# Substitutions in a minibinder against an HxlR-family regulator

The target was an HxlR-family transcriptional regulator from Actinomycetes. Its binding site combined a helical region with strands and adjoining loops, and exposed both polar and nonpolar side chains.

Target sequence: MTTSETPLTTSLTCDGSLDRAFHFLGKRWNGVILASLFDGPATFSNLSRGVTGISDSMLSDRLGELGRAGLVKRTVAEGPPVMVVYELSPSGQALLPALQELAKWASANLTSEACSQAPRGTC

Starting minibinder, 76 residues: GLSYFARAVRLLQETDDWEGAVAYLRRAARAMTRREMREQKRLEKKVPPGQRERFRRAFYRALIEAWRERRARRAA

Modelled complex:
Amino acid sequence: MTTSETPLTTSLTCDGSLDRAFHFLGKRWNGVILASLFDGPATFSNLSRGVTGISDSMLSDRLGELGRAGLVKRTVAEGPPVMVVYELSPSGQALLPALQELAKWASANLTSEACSQAPRGTC
Amino acid sequence: GLSYFARAVRLLQETDDWEGAVAYLRRAARAMTRREMREQKRLEKKVPPGQRERFRRAFYRALIEAWRERRARRAA
Repeated sequence: MTTSETPLTTSLTCDGSLDRAFHFLGKRWNGVILASLFDGPATFSNLSRGVTGISDSMLSDRLGELGRAGLVKRTVAEGPPVMVVYELSPSGQALLPALQELAKWASANLTSEACSQAPRGTC
Repeated sequence: GLSYFARAVRLLQETDDWEGAVAYLRRAARAMTRREMREQKRLEKKVPPGQRERFRRAFYRALIEAWRERRARRAA
């Protein structure tokens, strides 16, 4: 009788960090909005047109949530022209490598039908 | 002559020179006037359809960059 369970598997399930990560990423639109901002700052209309299928009210709610989570910064650029600008904070930028590795894994291991359902900003 | 925005559109139509077009978009953003804003709305439809969103995003990025540069100069 050996308790030869790998430390990595135990660590991933015991500290709850992976669970929090997937809870966050599992909310509709979070991954796609962040992916759209990896290209750089954007206005609300840039995001509304770039994130296919999202309503303006849902985009506003999500940007508010992402702002409160410290992942997205909102700045009023005085102009000209006056613009409300969204961009990733350092914490939001830090997610990029993890998403890139996940996309690589999905591309290699999931069907093309599954890939076509992936967030558009990552395919 | 042509506005900087119009030069950016022309480069994409004639040569597909993305970097050159972005350079003109940065100049348009730094010289942002009511003329350049009217030109942006009028000429956006002449950008090839597959590049319109990318072009719009690049222009707004240039606008943000120009705004940050002006703020940095005032703070210095």

On the target, the site included Ser36, Asp39 to Thr43, Asn46, Arg49 and much of the stretch from Lys73 to Glu87. The binder met it mainly through helix 4. All structures and outcomes here were computed, and none was checked by experiment. Each mutant was made from, and compared with, the best binder so far, called the template.

1. The substitution p.Arg68Glu, in helix 4, left predicted binding about the same. Binder Arg68 had formed a salt bridge with target Glu87, whereas glutamate put two negative charges close together. Tolerance of this reversal suggested that the bridge contributed little. The starting design remained the template.

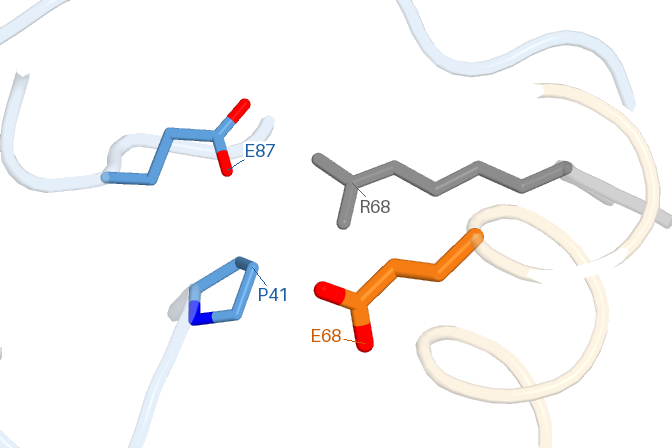
Close-up of p.Arg68Glu near target Pro41 and Glu87, with the old side chain gray, the new one orange and target residues blue. Throughout, dashed lines are the polar contacts of just the one model drawn; the description keeps to bonds found in a majority of the models.

2. With p.Glu53Pro and p.Arg70Asp, predicted binding was weaker. Binder Glu53 had only grazed target Asn46 and Arg49, while binder Arg70 had hydrogen-bonded to the backbone of target Gly79. The mutant could not be placed reliably. Proline may have disturbed helix 4, or aspartate may have forfeited the hydrogen bond, but the two effects were not separated.

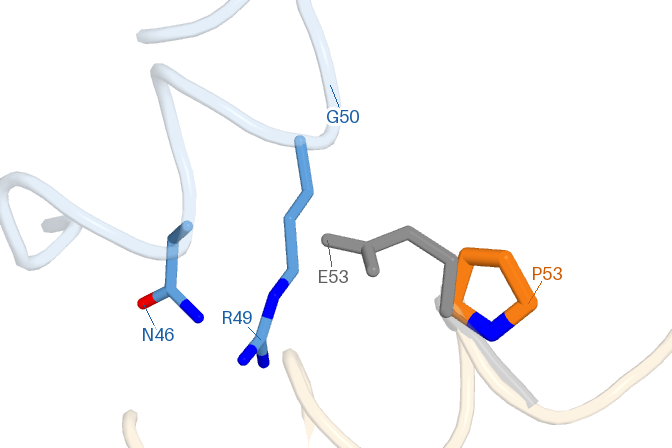
Close-up of p.Glu53Pro, laid onto the earlier design's pose, with target Asn46, Arg49 and Gly50.

3. Combining p.Met32Ile and p.Arg61Tyr gave a poorer predicted binder. Met32, in a binder loop, had brushed target Pro80 and Pro81, and binder Arg61 had donated a hydrogen bond to the backbone of target Asp39. The mutant's position was too uncertain for its contacts to explain the decline.

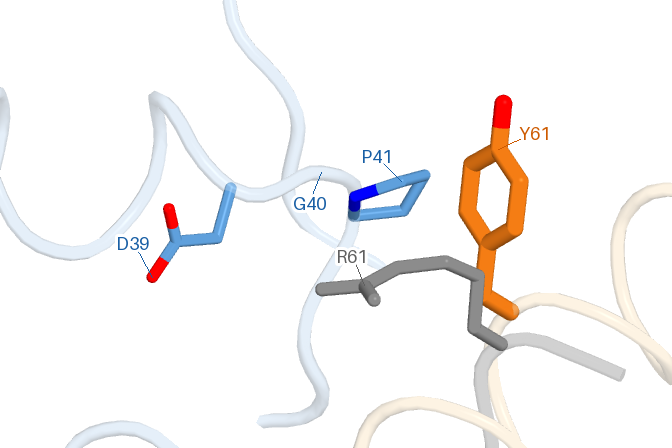
Close-up of p.Arg61Tyr beside target Asp39, Gly40 and Pro41.

4. The p.Tyr60His mutant was predicted to bind more tightly. In helix 4, tyrosine had rested against target Thr43, Asn46 and Met83. Histidine stayed against Thr43 and Met83 and made a hydrogen bond to Asn46. Salt bridges also appeared from binder Glu53 to target Arg49 and from binder Arg57 to target Asp39. The smaller polar ring may have let the helix settle more favorably. This mutant became the template.

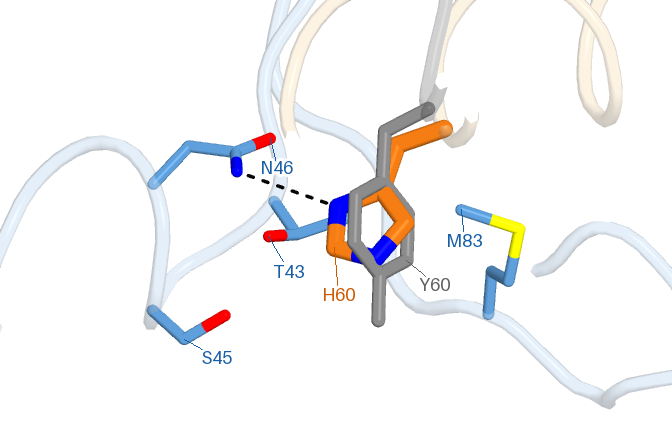
Close-up of p.Tyr60His with target Thr43, Ser45, Asn46 and Met83.

5. Together, p.Lys41Arg and p.Trp67Gln made little difference to the prediction. Binder position 41, in helix 3, had no lasting target contact with either side chain. Binder Trp67 had lain against target Thr75, Ala77 and Glu78, a surface that glutamine scarcely reached. A new salt bridge from binder Arg71 to target Glu78 may have offset some of that loss. The template was unchanged.

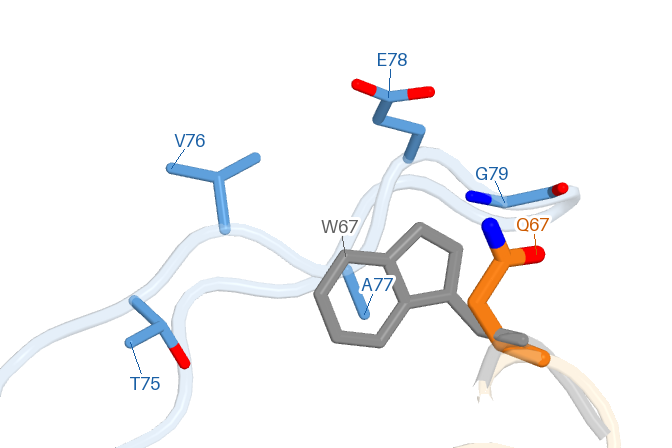
Close-up of p.Trp67Gln along target Thr75 to Gly79.

6. The mutant carrying p.Arg56Gln, p.His60Tyr and p.Arg61Trp came out far behind in the prediction, without a dependable binding arrangement. It removed a positive charge near target Arg49, but also the histidine that bonded to target Asn46 and an arginine paired with target Asp39. Undoing the favorable change of mutant 4 probably contributed.

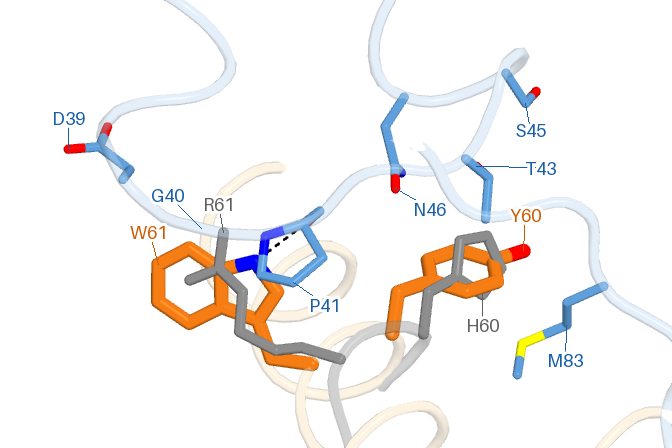
Close-up of p.Arg61Trp and p.His60Tyr with target Asp39, Pro41, Thr43, Asn46 and Met83.

7. On its own, p.Arg61Trp left expected affinity essentially unchanged. Like arginine, tryptophan covered target Asp39, Gly40 and Pro41. It gave up the salt bridge to Asp39, and its backbone hydrogen bond went to Pro41 instead. Binder Glu53 and Arg57 also lost their salt bridges, suggesting that these charge pairs were dispensable. The substitution was not kept.

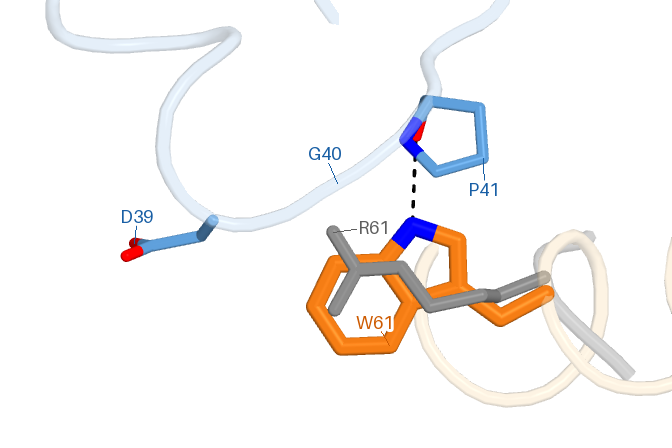
Close-up of p.Arg61Trp beside target Asp39, Gly40 and Pro41.

8. Pairing p.Lys46Arg with p.Trp67Gln produced a mutant roughly level with the template in the prediction. Neither residue at binder position 46, in helix 3, touched the target consistently. Glutamine again lost most of the tryptophan's packing, this time with no new salt bridge, so the contacts did not explain the tolerance. Neither change was carried forward.

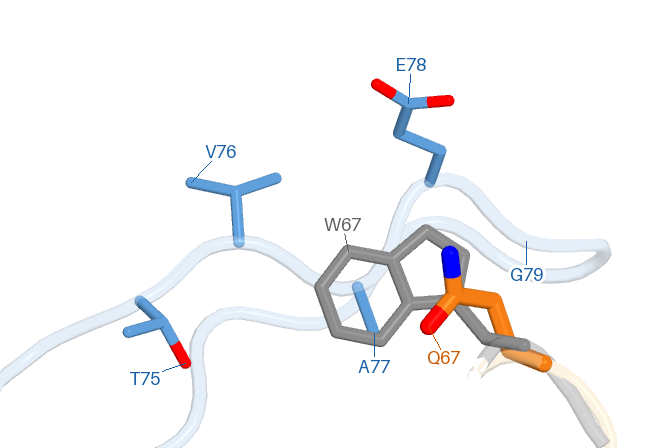
Close-up of p.Trp67Gln with target Thr75, Ala77, Glu78 and Gly79.

9. Predicted binding held about steady with p.Glu53Arg and p.Trp67Tyr. Binder Arg53 could not form a salt bridge with target Arg49, but lay against it and hydrogen-bonded to its backbone. Binder Tyr67 kept an aromatic ring on target Ala77 and Glu78 while losing Thr75. Both appeared to be workable replacements, and the template stayed as it was.

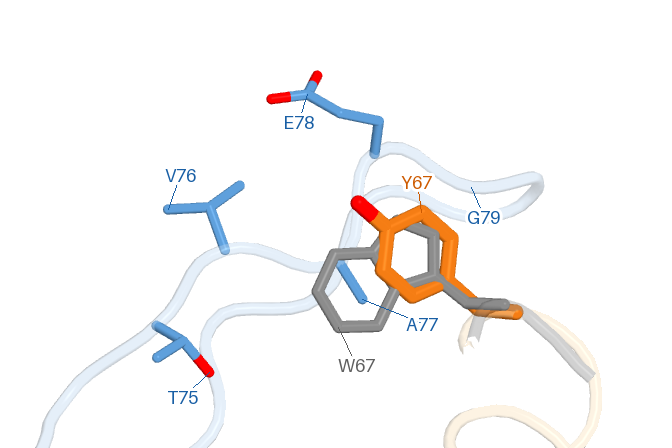
Close-up of p.Trp67Tyr along target Thr75 to Gly79.

10. The combination of p.Arg56Glu, p.Arg57Met and p.Arg61Gln was expected to reduce affinity. Binder Glu56 gained a salt bridge to target Arg49, but methionine could not reproduce the hydrogen bonds from binder Arg57 to target Ser36 and Gly40. Binder Gln61 bonded to target Asn46 in place of Asp39. The binder shifted, and its His60 lost contact with target Thr43, Asn46 and Met83. The new charge pair apparently could not make up for these losses.

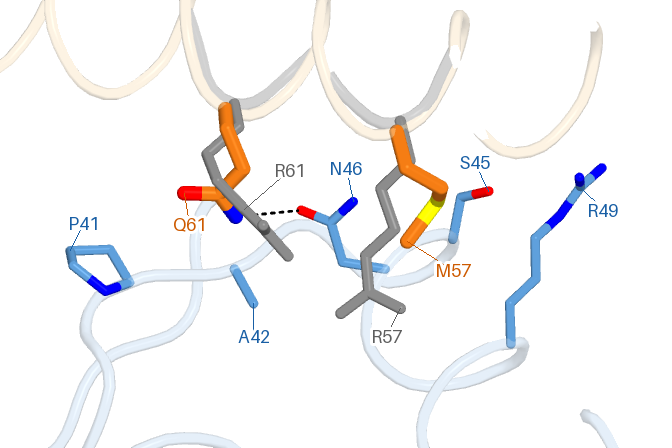
Close-up of p.Arg57Met and p.Arg61Gln, with the old binder laid onto the new pose, near target Pro41, Asn46 and Arg49.

11. Introducing p.Met37Phe, p.His60Thr and p.Leu63Trp yielded a better predicted binder. Binder Thr60 kept the hydrogen bond to target Asn46 and now sat against target Pro41, Ala42 and Val85. Binder Phe37, in helix 3, reached target Met83 as well as Pro81, and binder Trp63 covered the same pair, as leucine had. A compact residue beside broad aromatic rings plausibly suited this largely nonpolar surface, although no single change could be credited. All three entered the template.

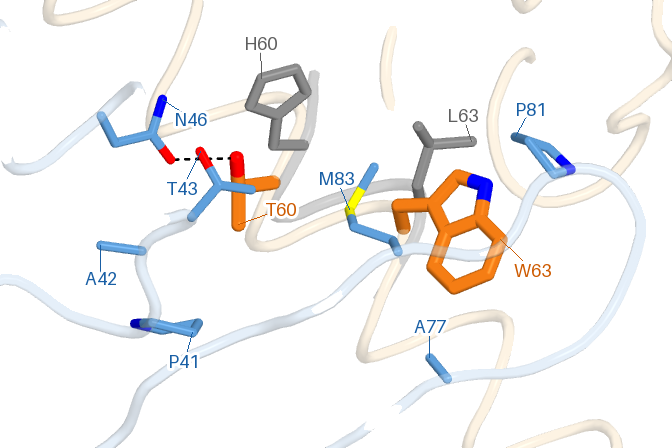
Close-up of p.His60Thr and p.Leu63Trp with target Pro41, Ala42, Asn46, Pro81 and Met83.

12. The substitution p.Arg56Gln had no appreciable effect on predicted binding. Binder Arg56 had leaned on target Arg49 despite their shared positive charge. Glutamine made only glancing contact, and binder Glu44 formed a salt bridge with that target arginine. Improved electrostatics may have balanced the lost packing. The template retained Arg56.

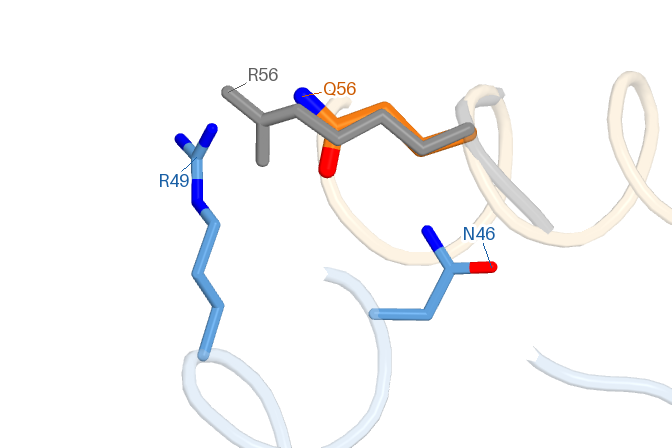
Close-up of p.Arg56Gln near target Asn46 and Arg49.

13. With p.Arg56Gln, p.Thr60Tyr and p.Trp63Leu, the mutant was predicted to bind much more weakly. Binder Tyr60 touched target Thr43, Asn46 and Met83, but lacked threonine's hydrogen bond and its fit against target Pro41, Ala42 and Val85. Binder Leu63 still met target Pro81 and Met83, while binder Trp67 lost a hydrogen bond to the backbone of target Glu78. Since p.Arg56Gln alone had been neutral, the other two changes were the likelier causes.

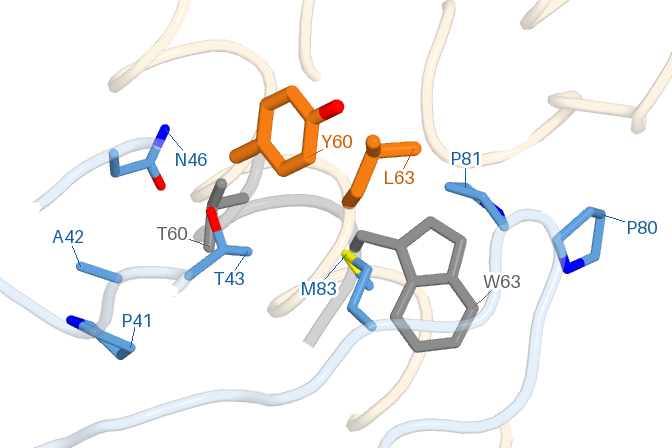
Close-up of p.Thr60Tyr and p.Trp63Leu with target Pro41, Thr43, Asn46, Pro81 and Met83.

14. Made alone, p.Trp67Gln was expected to reduce affinity greatly. Tryptophan had covered target Thr75 and Ala77 and bonded to the backbone of Glu78, which glutamine merely skimmed. Binder Thr60 also lost contact with target Pro41. The same substitution had been tolerated in mutants 5 and 8, so the newer template seemed to depend more on this ring.

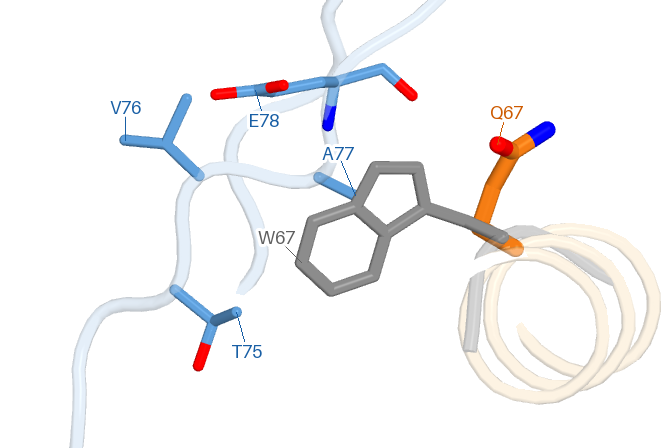
Close-up of p.Trp67Gln along target Thr75 to Glu78.

15. The single substitution p.Thr60Tyr made predicted binding far weaker. No trustworthy placement emerged for the mutant. Threonine had fitted against target Pro41, Ala42 and Val85 while bonding to Asn46, and tyrosine was probably too bulky for that space, consistent with mutants 4, 6 and 13.

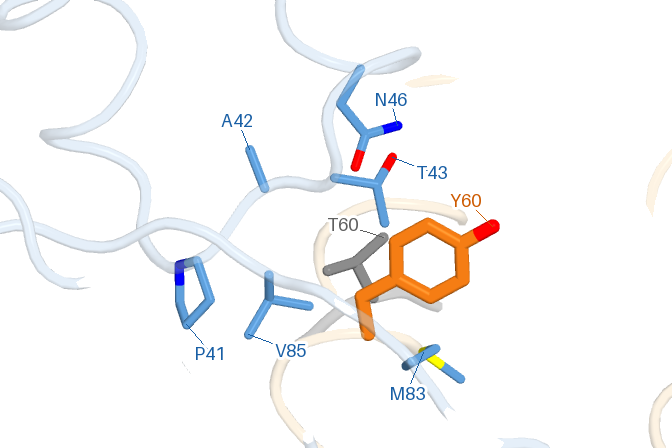
Close-up of p.Thr60Tyr with target Pro41, Ala42, Asn46 and Val85.

16. The p.Arg57Lys mutant came out behind in the prediction. Binder Arg57 had hydrogen-bonded to the target backbone at Ser36, Gly40 and Pro41, and to the Ser36 side chain. Of these bonds, lysine kept only the one to the Ser36 backbone, though it added a salt bridge to target Asp39. Arginine's branched array of hydrogen-bond donors therefore seemed to matter beyond its charge.

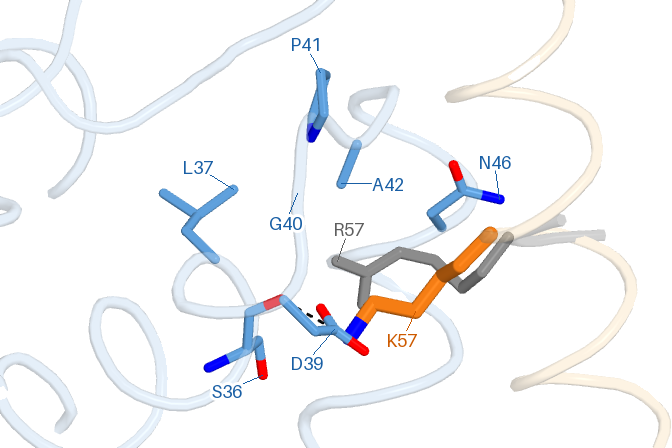
Close-up of p.Arg57Lys with target Ser36, Asp39, Gly40, Pro41 and Asn46.

17. Combining p.Glu53Asp and p.Thr60Gln gave a much poorer predicted binder, whose position on the target was unresolved. Binder Glu53 had been marginal to this template's interface, whereas binder Thr60 was central. The longer glutamine was thus the more plausible cause, though it was not tested alone.

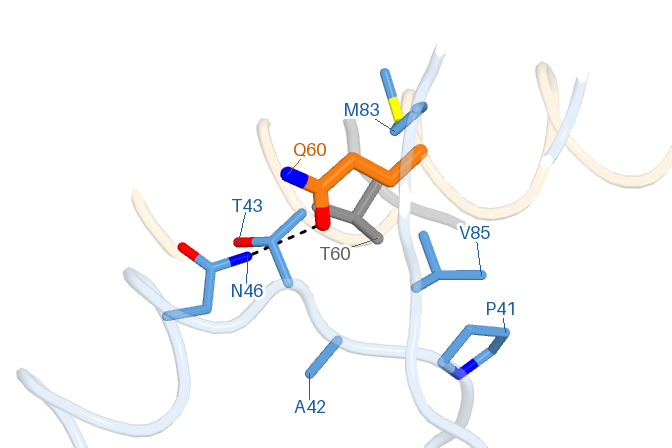
Close-up of p.Thr60Gln with target Pro41, Ala42, Asn46 and Val85.

18. With p.Gln40Tyr and p.Ile64Leu, predicted binding was stronger. Binder position 40, in helix 3, made no persistent target contact before or after. Binder Leu64 preserved isoleucine's packing against target Pro41 and Val85 and also reached Glu87. Binder Phe59 gained contact with target Met83, and binder Trp63 with target Gly79. Leucine's different branching may have improved the seating of helix 4, but an indirect effect of tyrosine remained possible. Both substitutions were kept.

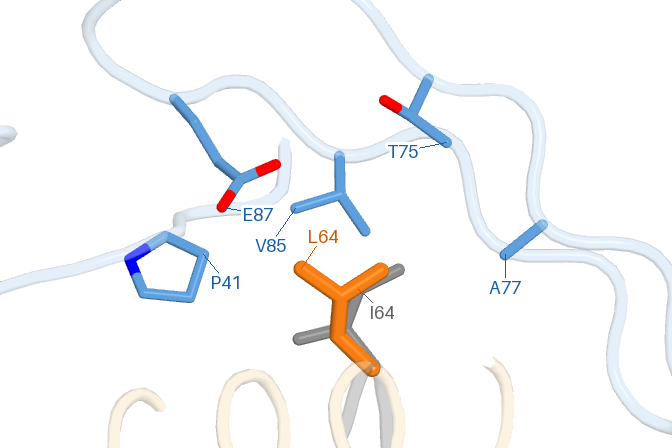
Close-up of p.Ile64Leu with target Pro41, Val85 and Glu87.

Mutant 18 was the best design overall, carrying p.Met37Phe, p.Gln40Tyr, p.Tyr60Thr, p.Leu63Trp and p.Ile64Leu relative to the start. It was a far better predicted binder than the starting design, and its interface was modelled with confidence.

Final sequence: GLSYFARAVRLLQETDDWEGAVAYLRRAARAMTRREFREYKRLEKKVPPGQRERFRRAFTRAWLEAWRERRARRAA

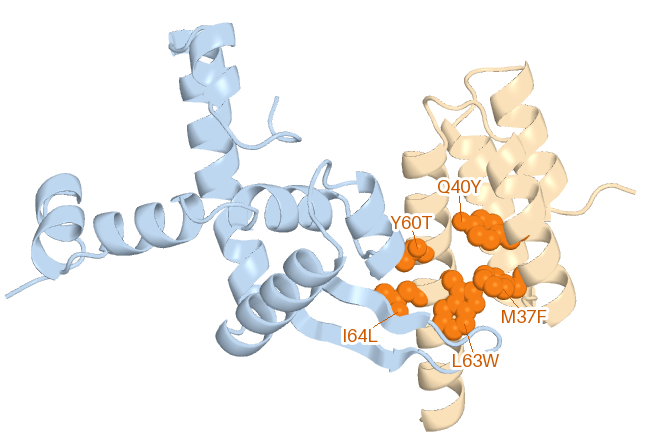
The whole final complex, with the target pale blue, the binder pale orange and side chains that differ from the start as orange spheres.

Against this target, the predictions favored an interface carried by binder positions 57, 60, 63, 64 and 67 in helix 4. Position 57 did best with arginine, which bonded to the target backbone at Ser36, Gly40 and Pro41. Position 60 suited a compact polar residue able to bond to target Asn46, namely histidine or, in the best design, threonine. Aromatic residues at binder positions 37 and 63 near target Pro81, and leucine at 64 against target Pro41 and Val85, were favored as parts of combined changes. Tryptophan at binder position 67 covered target Thr75 and Ala77 and became important in the later interface.

The predictions argued against tyrosine, and probably glutamine, at binder position 60, lysine at 57, and glutamine at 67 once Phe37, Thr60 and Trp63 were present. Binder positions 56, 61 and 68 each tolerated a single substitution that removed or reversed their charge. Overall, close packing and well-placed hydrogen bonds appeared to count for more in predicted binding than added salt bridges.